# Side-chain swaps in a minibinder against an Aphanomyces peptidylprolyl isomerase

The binder covers a mostly helical surface of an Aphanomyces peptidylprolyl isomerase, where aromatic and aliphatic side chains lie among charged ones, next to a loop. The 72-residue binder meets it mainly with its first and third helices.

Target: MSERMAAAKDESFVAVKVQLAARWKDMGNASFKAKEFRRAMAHYEQGLRLLEVPPSCTYSPDELASVGPVAATLHVNIAACLLNGATFQNRACVDHCTKAIQYDPLNVKARYRRSQAYMKDKEFTLAKQDLADALRMDPSNGTLRACIVILVVNTL

Starting binder: MKRSLSDEEFEQLIDALEEMAKSEAAKKSAKEVREMFEEAKKSGAGYEELYEKASRALLKALKSLVKELEEA

Predicted complex (target, then binder):
Amino acid sequence: MSERMAAAKDESFVAVKVQLAARWKDMGNASFKAKEFRRAMAHYEQGLRLLEVPPSCTYSPDELASVGPVAATLHVNIAACLLNGATFQNRACVDHCTKAIQYDPLNVKARYRRSQAYMKDKEFTLAKQDLADALRMDPSNGTLRACIVILVVNTL
Amino acid sequence: MKRSLSDEEFEQLIDALEEMAKSEAAKKSAKEVREMFEEAKKSGAGYEELYEKASRALLKALKSLVKELEEA
Repeated sequence: MSERMAAAKDESFVAVKVQLAARWKDMGNASFKAKEFRRAMAHYEQGLRLLEVPPSCTYSPDELASVGPVAATLHVNIAACLLNGATFQNRACVDHCTKAIQYDPLNVKARYRRSQAYMKDKEFTLAKQDLADALRMDPSNGTLRACIVILVVNTL
Repeated sequence: MKRSLSDEEFEQLIDALEEMAKSEAAKKSAKEVREMFEEAKKSGAGYEELYEKASRALLKALKSLVKELEEA
């Protein structure tokens, strides 16, 4: 594996951004447990703002490895807030789950929550695909298996 | 080698530092970093040196902010 790429400044700034974003995530989680979904979402959004790069910039692969897990979690947690506390925000939920998958392609929760939003929009083919992908990543997950069965039976 | 922030990335982080700073010490540090960045942007021949100084100050201020938030 590459040694320390001497990414001194980039890794230091990226590490600080990840640490601050994780702090906002923790604050959001506390609000989420208190069922204050709008407050939780605001905290998660602050974390994402720190991780955003200008349109003219992109993260390198090494930077994405550092940022991706926390960014994906923030997006998934916002999607959970939208599903629990917001009315008729399925498009926003889908968009956040899609961003989480871009950051973390193996994110089972993101695919599961996106399937929930797709089912509310009656996009059953897309919901089935997300559930199937999630189950391939977590084959022993009874919740995913039950969801697929219910969806298939109800869309015959 | 060194991977410098773009001006846009620098601005984004300075904005975050200013927004998140709550203590008077953190607010003072944020102001000083902003002033260093603006000076570097106005400099012609000294731009790289001033930008490097501003970058080090920004990183130090962000690390101090992380510590303050952990104690809160």

All structures and binding outcomes here come from computer prediction, not measurement. Each mutant is compared with the parent, meaning the best design so far. Swaps are always in the binder, and target residues are labelled as such.

## L59F/V66L

On helix 3, L59 touches target S12 and F13, and V66 touches target Q19 and L20. The L59F/V66L variant is predicted to bind better and becomes the parent.

Both residues keep their partners and reach target V16. F59 also meets target E11, which gains a salt bridge to binder K63. Larger hydrophobic side chains probably cover this face more fully, though neither swap can be credited alone.

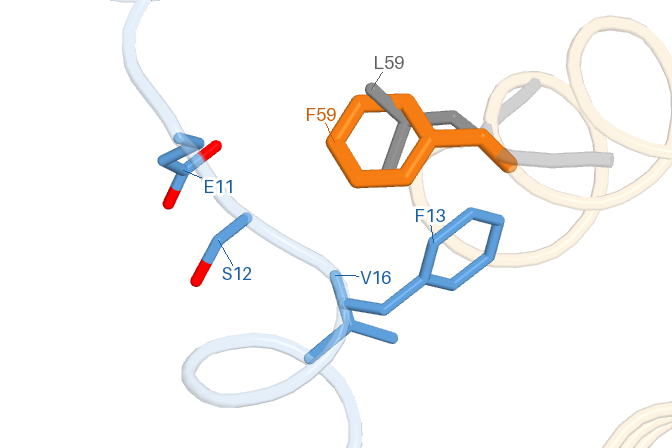
L59F beside target E11, S12, F13 and V16, with the old side chain gray, the new one orange and target residues blue. In every panel, a dashed line is a polar contact in that particular model; the text follows the consensus of the predictions, so the two can differ.

## L62I/L66Y

L62 rests against target V16, and L66 against target V16, Q19 and L20. With these swaps, binding would probably be severely compromised.

No reliable complex emerges, so there are no contacts to read. Isoleucine's branching near the backbone or tyrosine's bulk could spoil the fit.

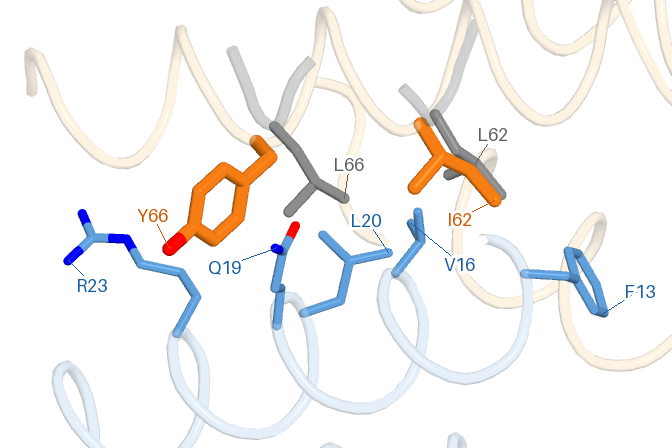
L62I and L66Y with target F13, V16, Q19, L20 and R23.

## E9D/A16P

On helix 1, E9 forms a salt bridge with target K17 and touches target P54, while A16 meets target L50. Owing to E9D/A16P, the modelled complex weakens drastically.

The binder cannot be placed with confidence. Proline is the natural suspect because it breaks helical hydrogen bonding, but the shorter acid may contribute.

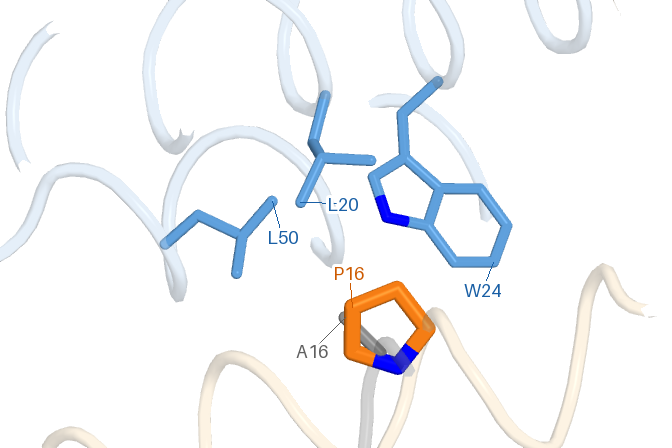
A16P near target L20, W24 and L50.

## L58K/F59Y

Both L58 and F59 lean on target F13, with F59 also covering target E11, S12 and V16. The computed result is much weaker binding.

The docking becomes uncertain. Lysine may be costly because it brings a charge to a hydrophobic contact, although this pair cannot separate the swaps.

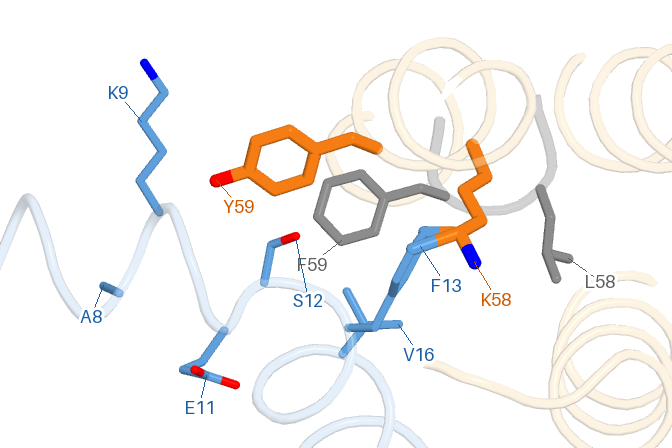
L58K and F59Y near target E11, S12, F13 and V16.

## L13Y/F59H

Binder L13 touches target F13 and K17, and F59 lies across target E11, S12, F13 and V16. This variant is predicted to bind far worse.

Again there is no trustworthy structure. Two more polar side chains around target F13 may disturb its hydrophobic surroundings.

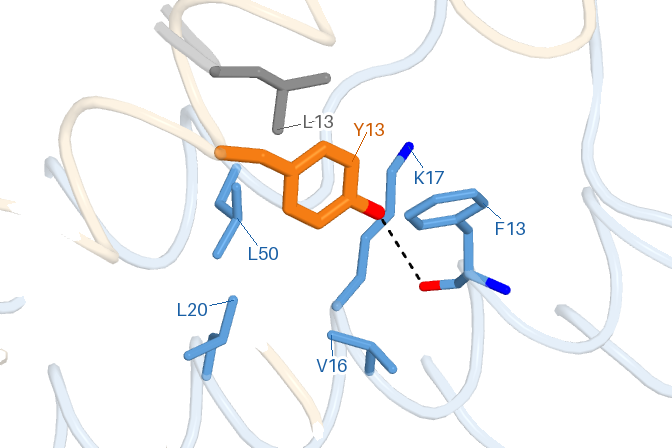
L13Y with target F13, V16, K17, L20 and L50.

## F59Y

This swap adds only a hydroxyl to the ring covering target E11, S12, F13 and V16. Binding would probably be about unchanged, and the parent stays.

Y59 keeps all of these but S12, while binder K63 loses its salt bridge to target E11. That bridge seems dispensable, and the tolerated tyrosine points to L58K as the main problem in L58K/F59Y.

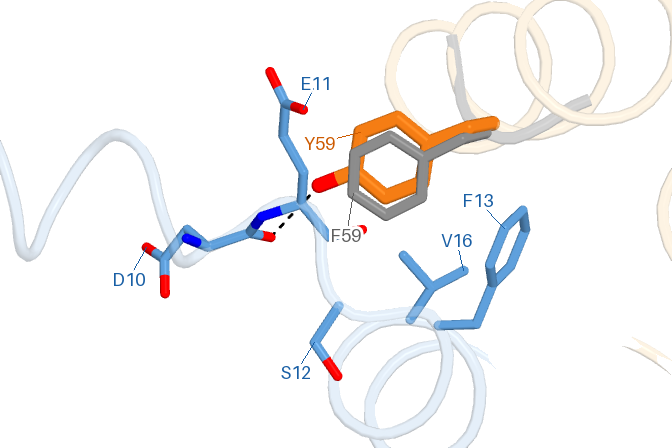
F59Y beside target D10, E11, S12, F13 and V16.

## L13N/L69W

L13 sits against target F13 and K17, and L69, late in helix 3, against target R23. With L13N/L69W, the predicted complex weakens.

The binder settles differently. W69 spans target R23, W24 and M27, with a backbone hydrogen bond to R23, but N13 only grazes target F13, K17 and L50. Lost hydrophobic contact at 13 may outweigh any gain, or the tryptophan may itself displace the binder.

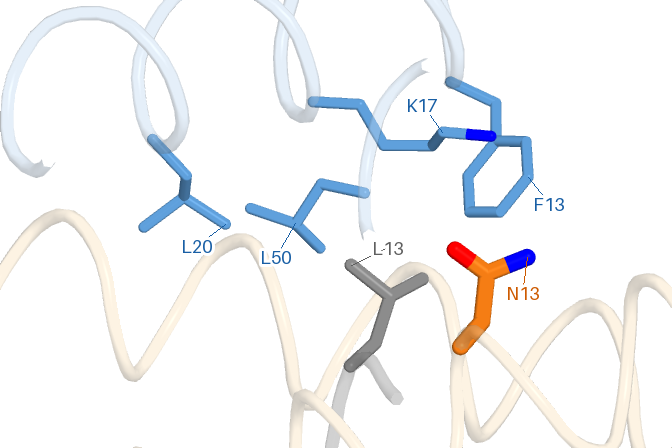
L13N near target F13, K17, L20 and L50.

## L13F

Here the leucine touching target F13 and K17 changes alone. The calculation gives weaker binding.

The new ring additionally reaches target L20 and L50, but binder L58 loses target F13, and binder K63 loses target E11. The ring may crowd its neighbours, so extra contacts need not mean a better fit.

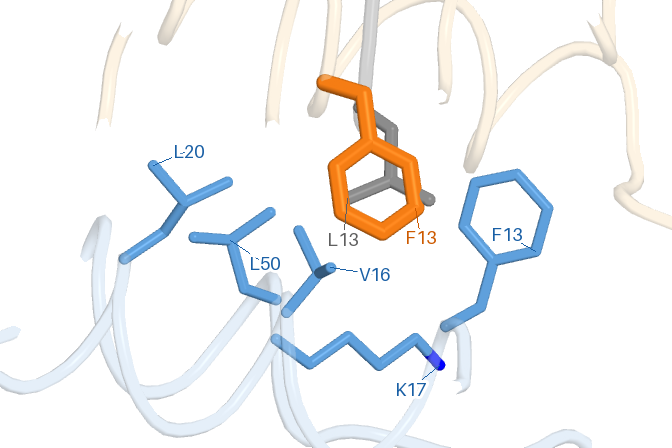
L13F among target F13, V16, K17, L20 and L50.

## E19D/R56K

E19 on helix 1 touches target W24, while R56 on helix 3 has no consistent partner on the target. The variant is predicted to bind better, and both swaps carry forward.

D19 forms a salt bridge with target R49, and K56 stays out of the interface. Binder L62 and L65 gain target L20, while binder E9 loses its bridge to target K17. The shorter acid plausibly suits R49, but its effect is not isolated.

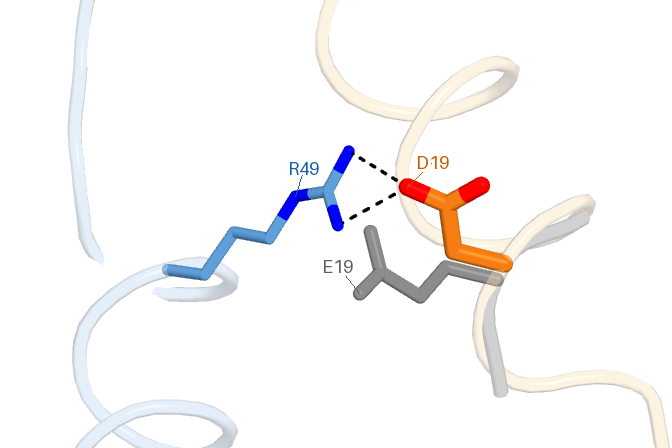
E19D with target R49, the old binder overlaid on the new pose.

## L5V/L69G

L5, in the binder's opening loop, touches target F13, and L69 touches target R23. Making these swaps would probably cost a great deal of binding.

No convincing arrangement is found. Both remove hydrophobic surface, at opposite ends of the interface, and glycine may also loosen helix 3.

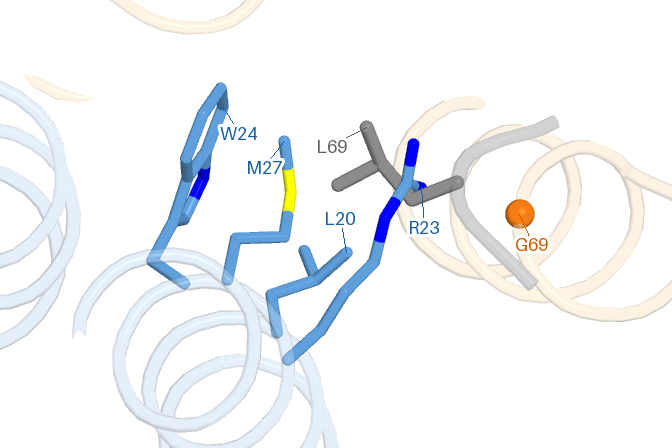
L69G near target L20, R23, W24 and M27.

## E8I/L69N

E8 touches target P54 and hydrogen-bonds to target S56, while L69 lies against target R23. Owing to these swaps, the complex is expected to weaken.

I8 keeps P54 but cannot make the hydrogen bond, and N69 hardly reaches R23. Binder D19 also loses its bridge to target R49. Any of these losses could matter.

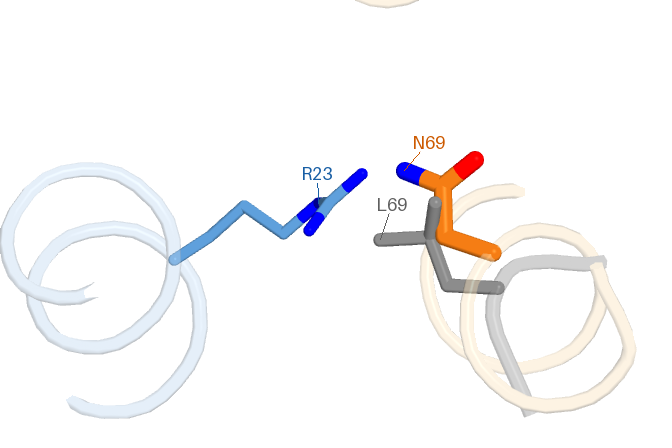
L69N with target R23, the old binder overlaid on the new pose.

## M20Q

M20 on helix 1 nestles against target W24, Q46 and L50. Computed binding for M20Q is much tighter, making this the new parent.

Q20 keeps all three contacts and adds hydrogen bonds to target W24 and Q46, including the backbone of Q46. Glutamine has roughly methionine's reach, so it probably fills the same space while satisfying polar groups that methionine could not.

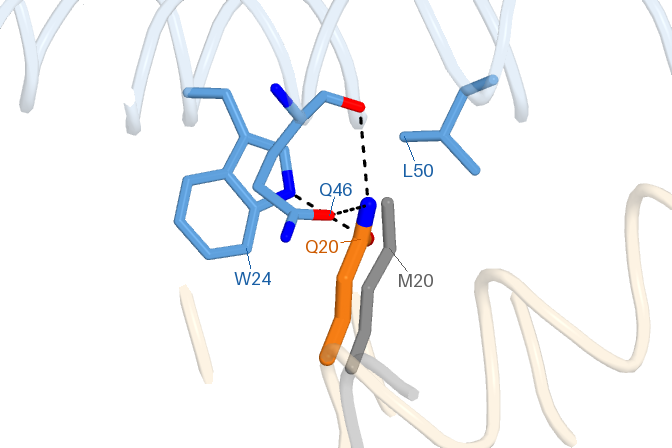
M20Q with target W24, Q46 and L50.

## Q20V/L69D

Q20 holds those hydrogen bonds, and in this parent L69 touches target R23, W24 and M27. The Q20V/L69D variant is predicted to bind far worse.

V20 still touches target W24 and Q46 but loses L50 and the hydrogen bonds. D69 finds no lasting partner, despite the nearby arginine. Both losses probably contribute.

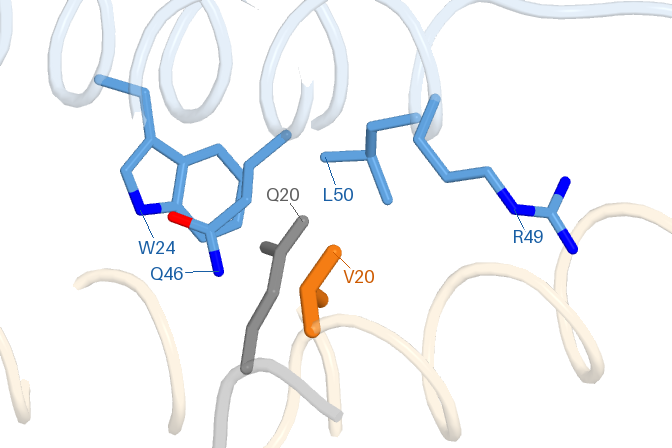
Q20V near target W24, Q46, R49 and L50.

## L5M

L5 contacts target F13 from the opening loop. With methionine there, binding would probably be essentially untouched, so the parent is kept.

M5 makes the same contact, while binder E9 trades target C57 for a salt bridge with target K17. Either flexible hydrophobic residue seems adequate.

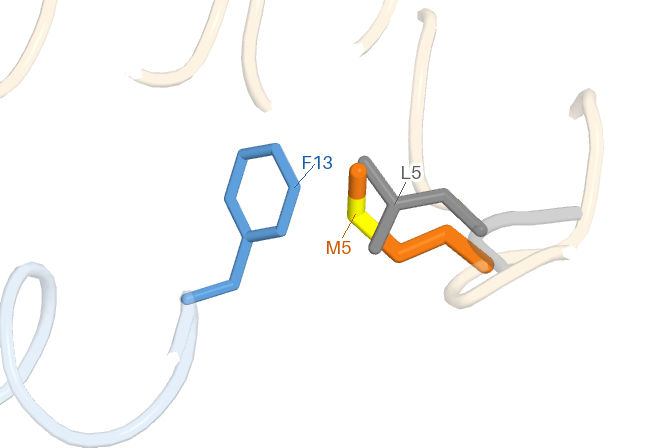
L5M beside target F13.

## L58I/E70K

L58 touches target F13, and E70 touches target R23. With L58I/E70K, the modelled complex weakens.

I58 retains F13, but K70 only brushes target Q19 and R23. Repulsion between lysine and arginine is a reasonable explanation, though the isoleucine's shape could also matter.

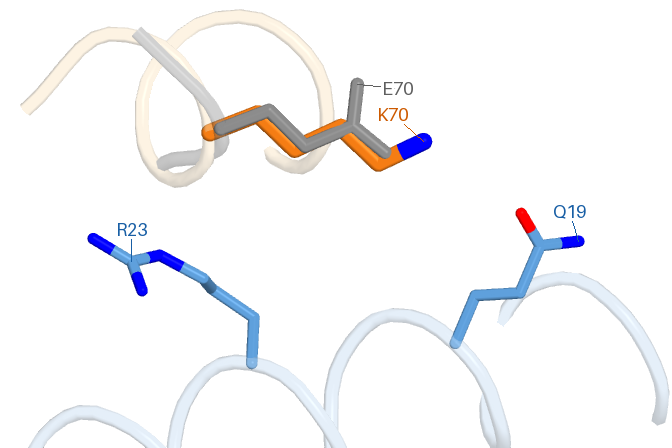
E70K near target Q19 and R23.

## F59W

The ring at 59 covers target E11, S12, F13 and V16. Computed for F59W: much weaker binding.

W59 touches the same residues. On helix 1, however, Q12 loses target P54, and A16 and D19 lose packing contact with target R49. The larger ring may tilt the binder, but the contacts don't fully explain so large a drop.

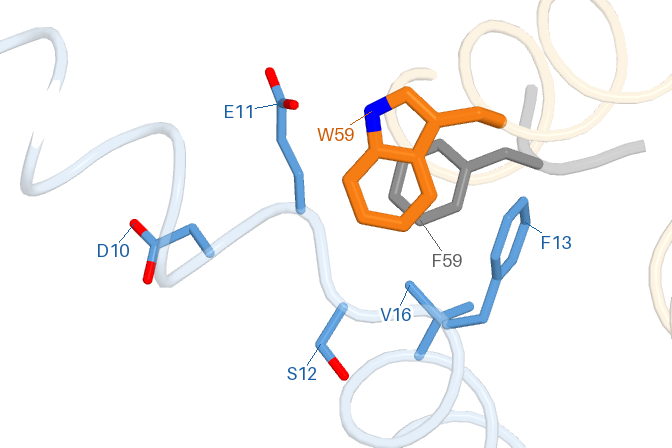
F59W beside target D10, E11, S12, F13 and V16.

## F59Y/L66A

F59 covers the same patch, and L66 meets target Q19 and L20. This variant is predicted to bind worse.

Y59 keeps its partners and adds a hydrogen bond to the backbone of target D10, while A66 still touches Q19 and L20. Since F59Y was neutral in an earlier parent, alanine's smaller surface is the likelier cause.

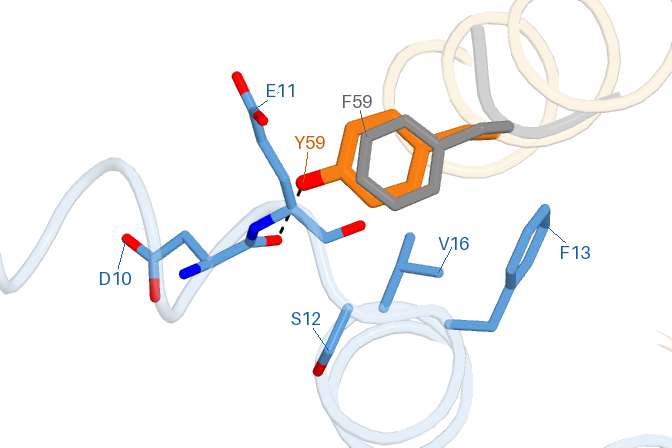
F59Y near target D10, E11, S12, F13 and V16.

## The resulting design

The best design overall carries E19D/M20Q/R56K/L59F/V66L. It has a confidently modelled interface and is predicted to bind far better than the start.

Final binder: MKRSLSDEEFEQLIDALEDQAKSEAAKKSAKEVREMFEEAKKSGAGYEELYEKASKALFKALKSLLKELEEA

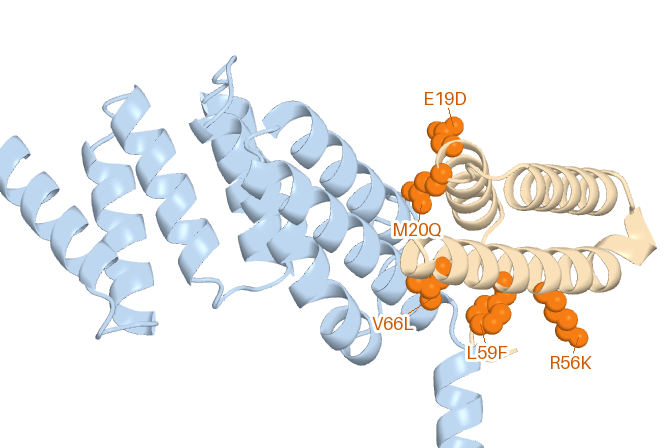
The final complex, with the target pale blue, the binder pale orange and side chains that differ from the start as orange spheres.

## What this target wants

The predictions favor hydrophobic side chains along target F13, V16 and L20: leucine at binder 58, 62 and 66, leucine or methionine at 5, and phenylalanine at 59, where tyrosine was also tolerated. Leucine is preferred at 13, beside target K17, and at 69, against target R23, W24 and M27.

Around this strip they favor well-placed polar groups. The clearest case is glutamine at 20, hydrogen-bonding to target W24 and Q46. With less certainty, they favor aspartate at 19 for target R49, and glutamates at 8 and 70 for target S56 and R23.

They argue against oversized rings, specifically tryptophan at 59 and phenylalanine at 13. Paired swaps also suggest avoiding proline in helix 1, lysine at 58 or 70, and small or polar replacements for the leucines at 13, 66 and 69.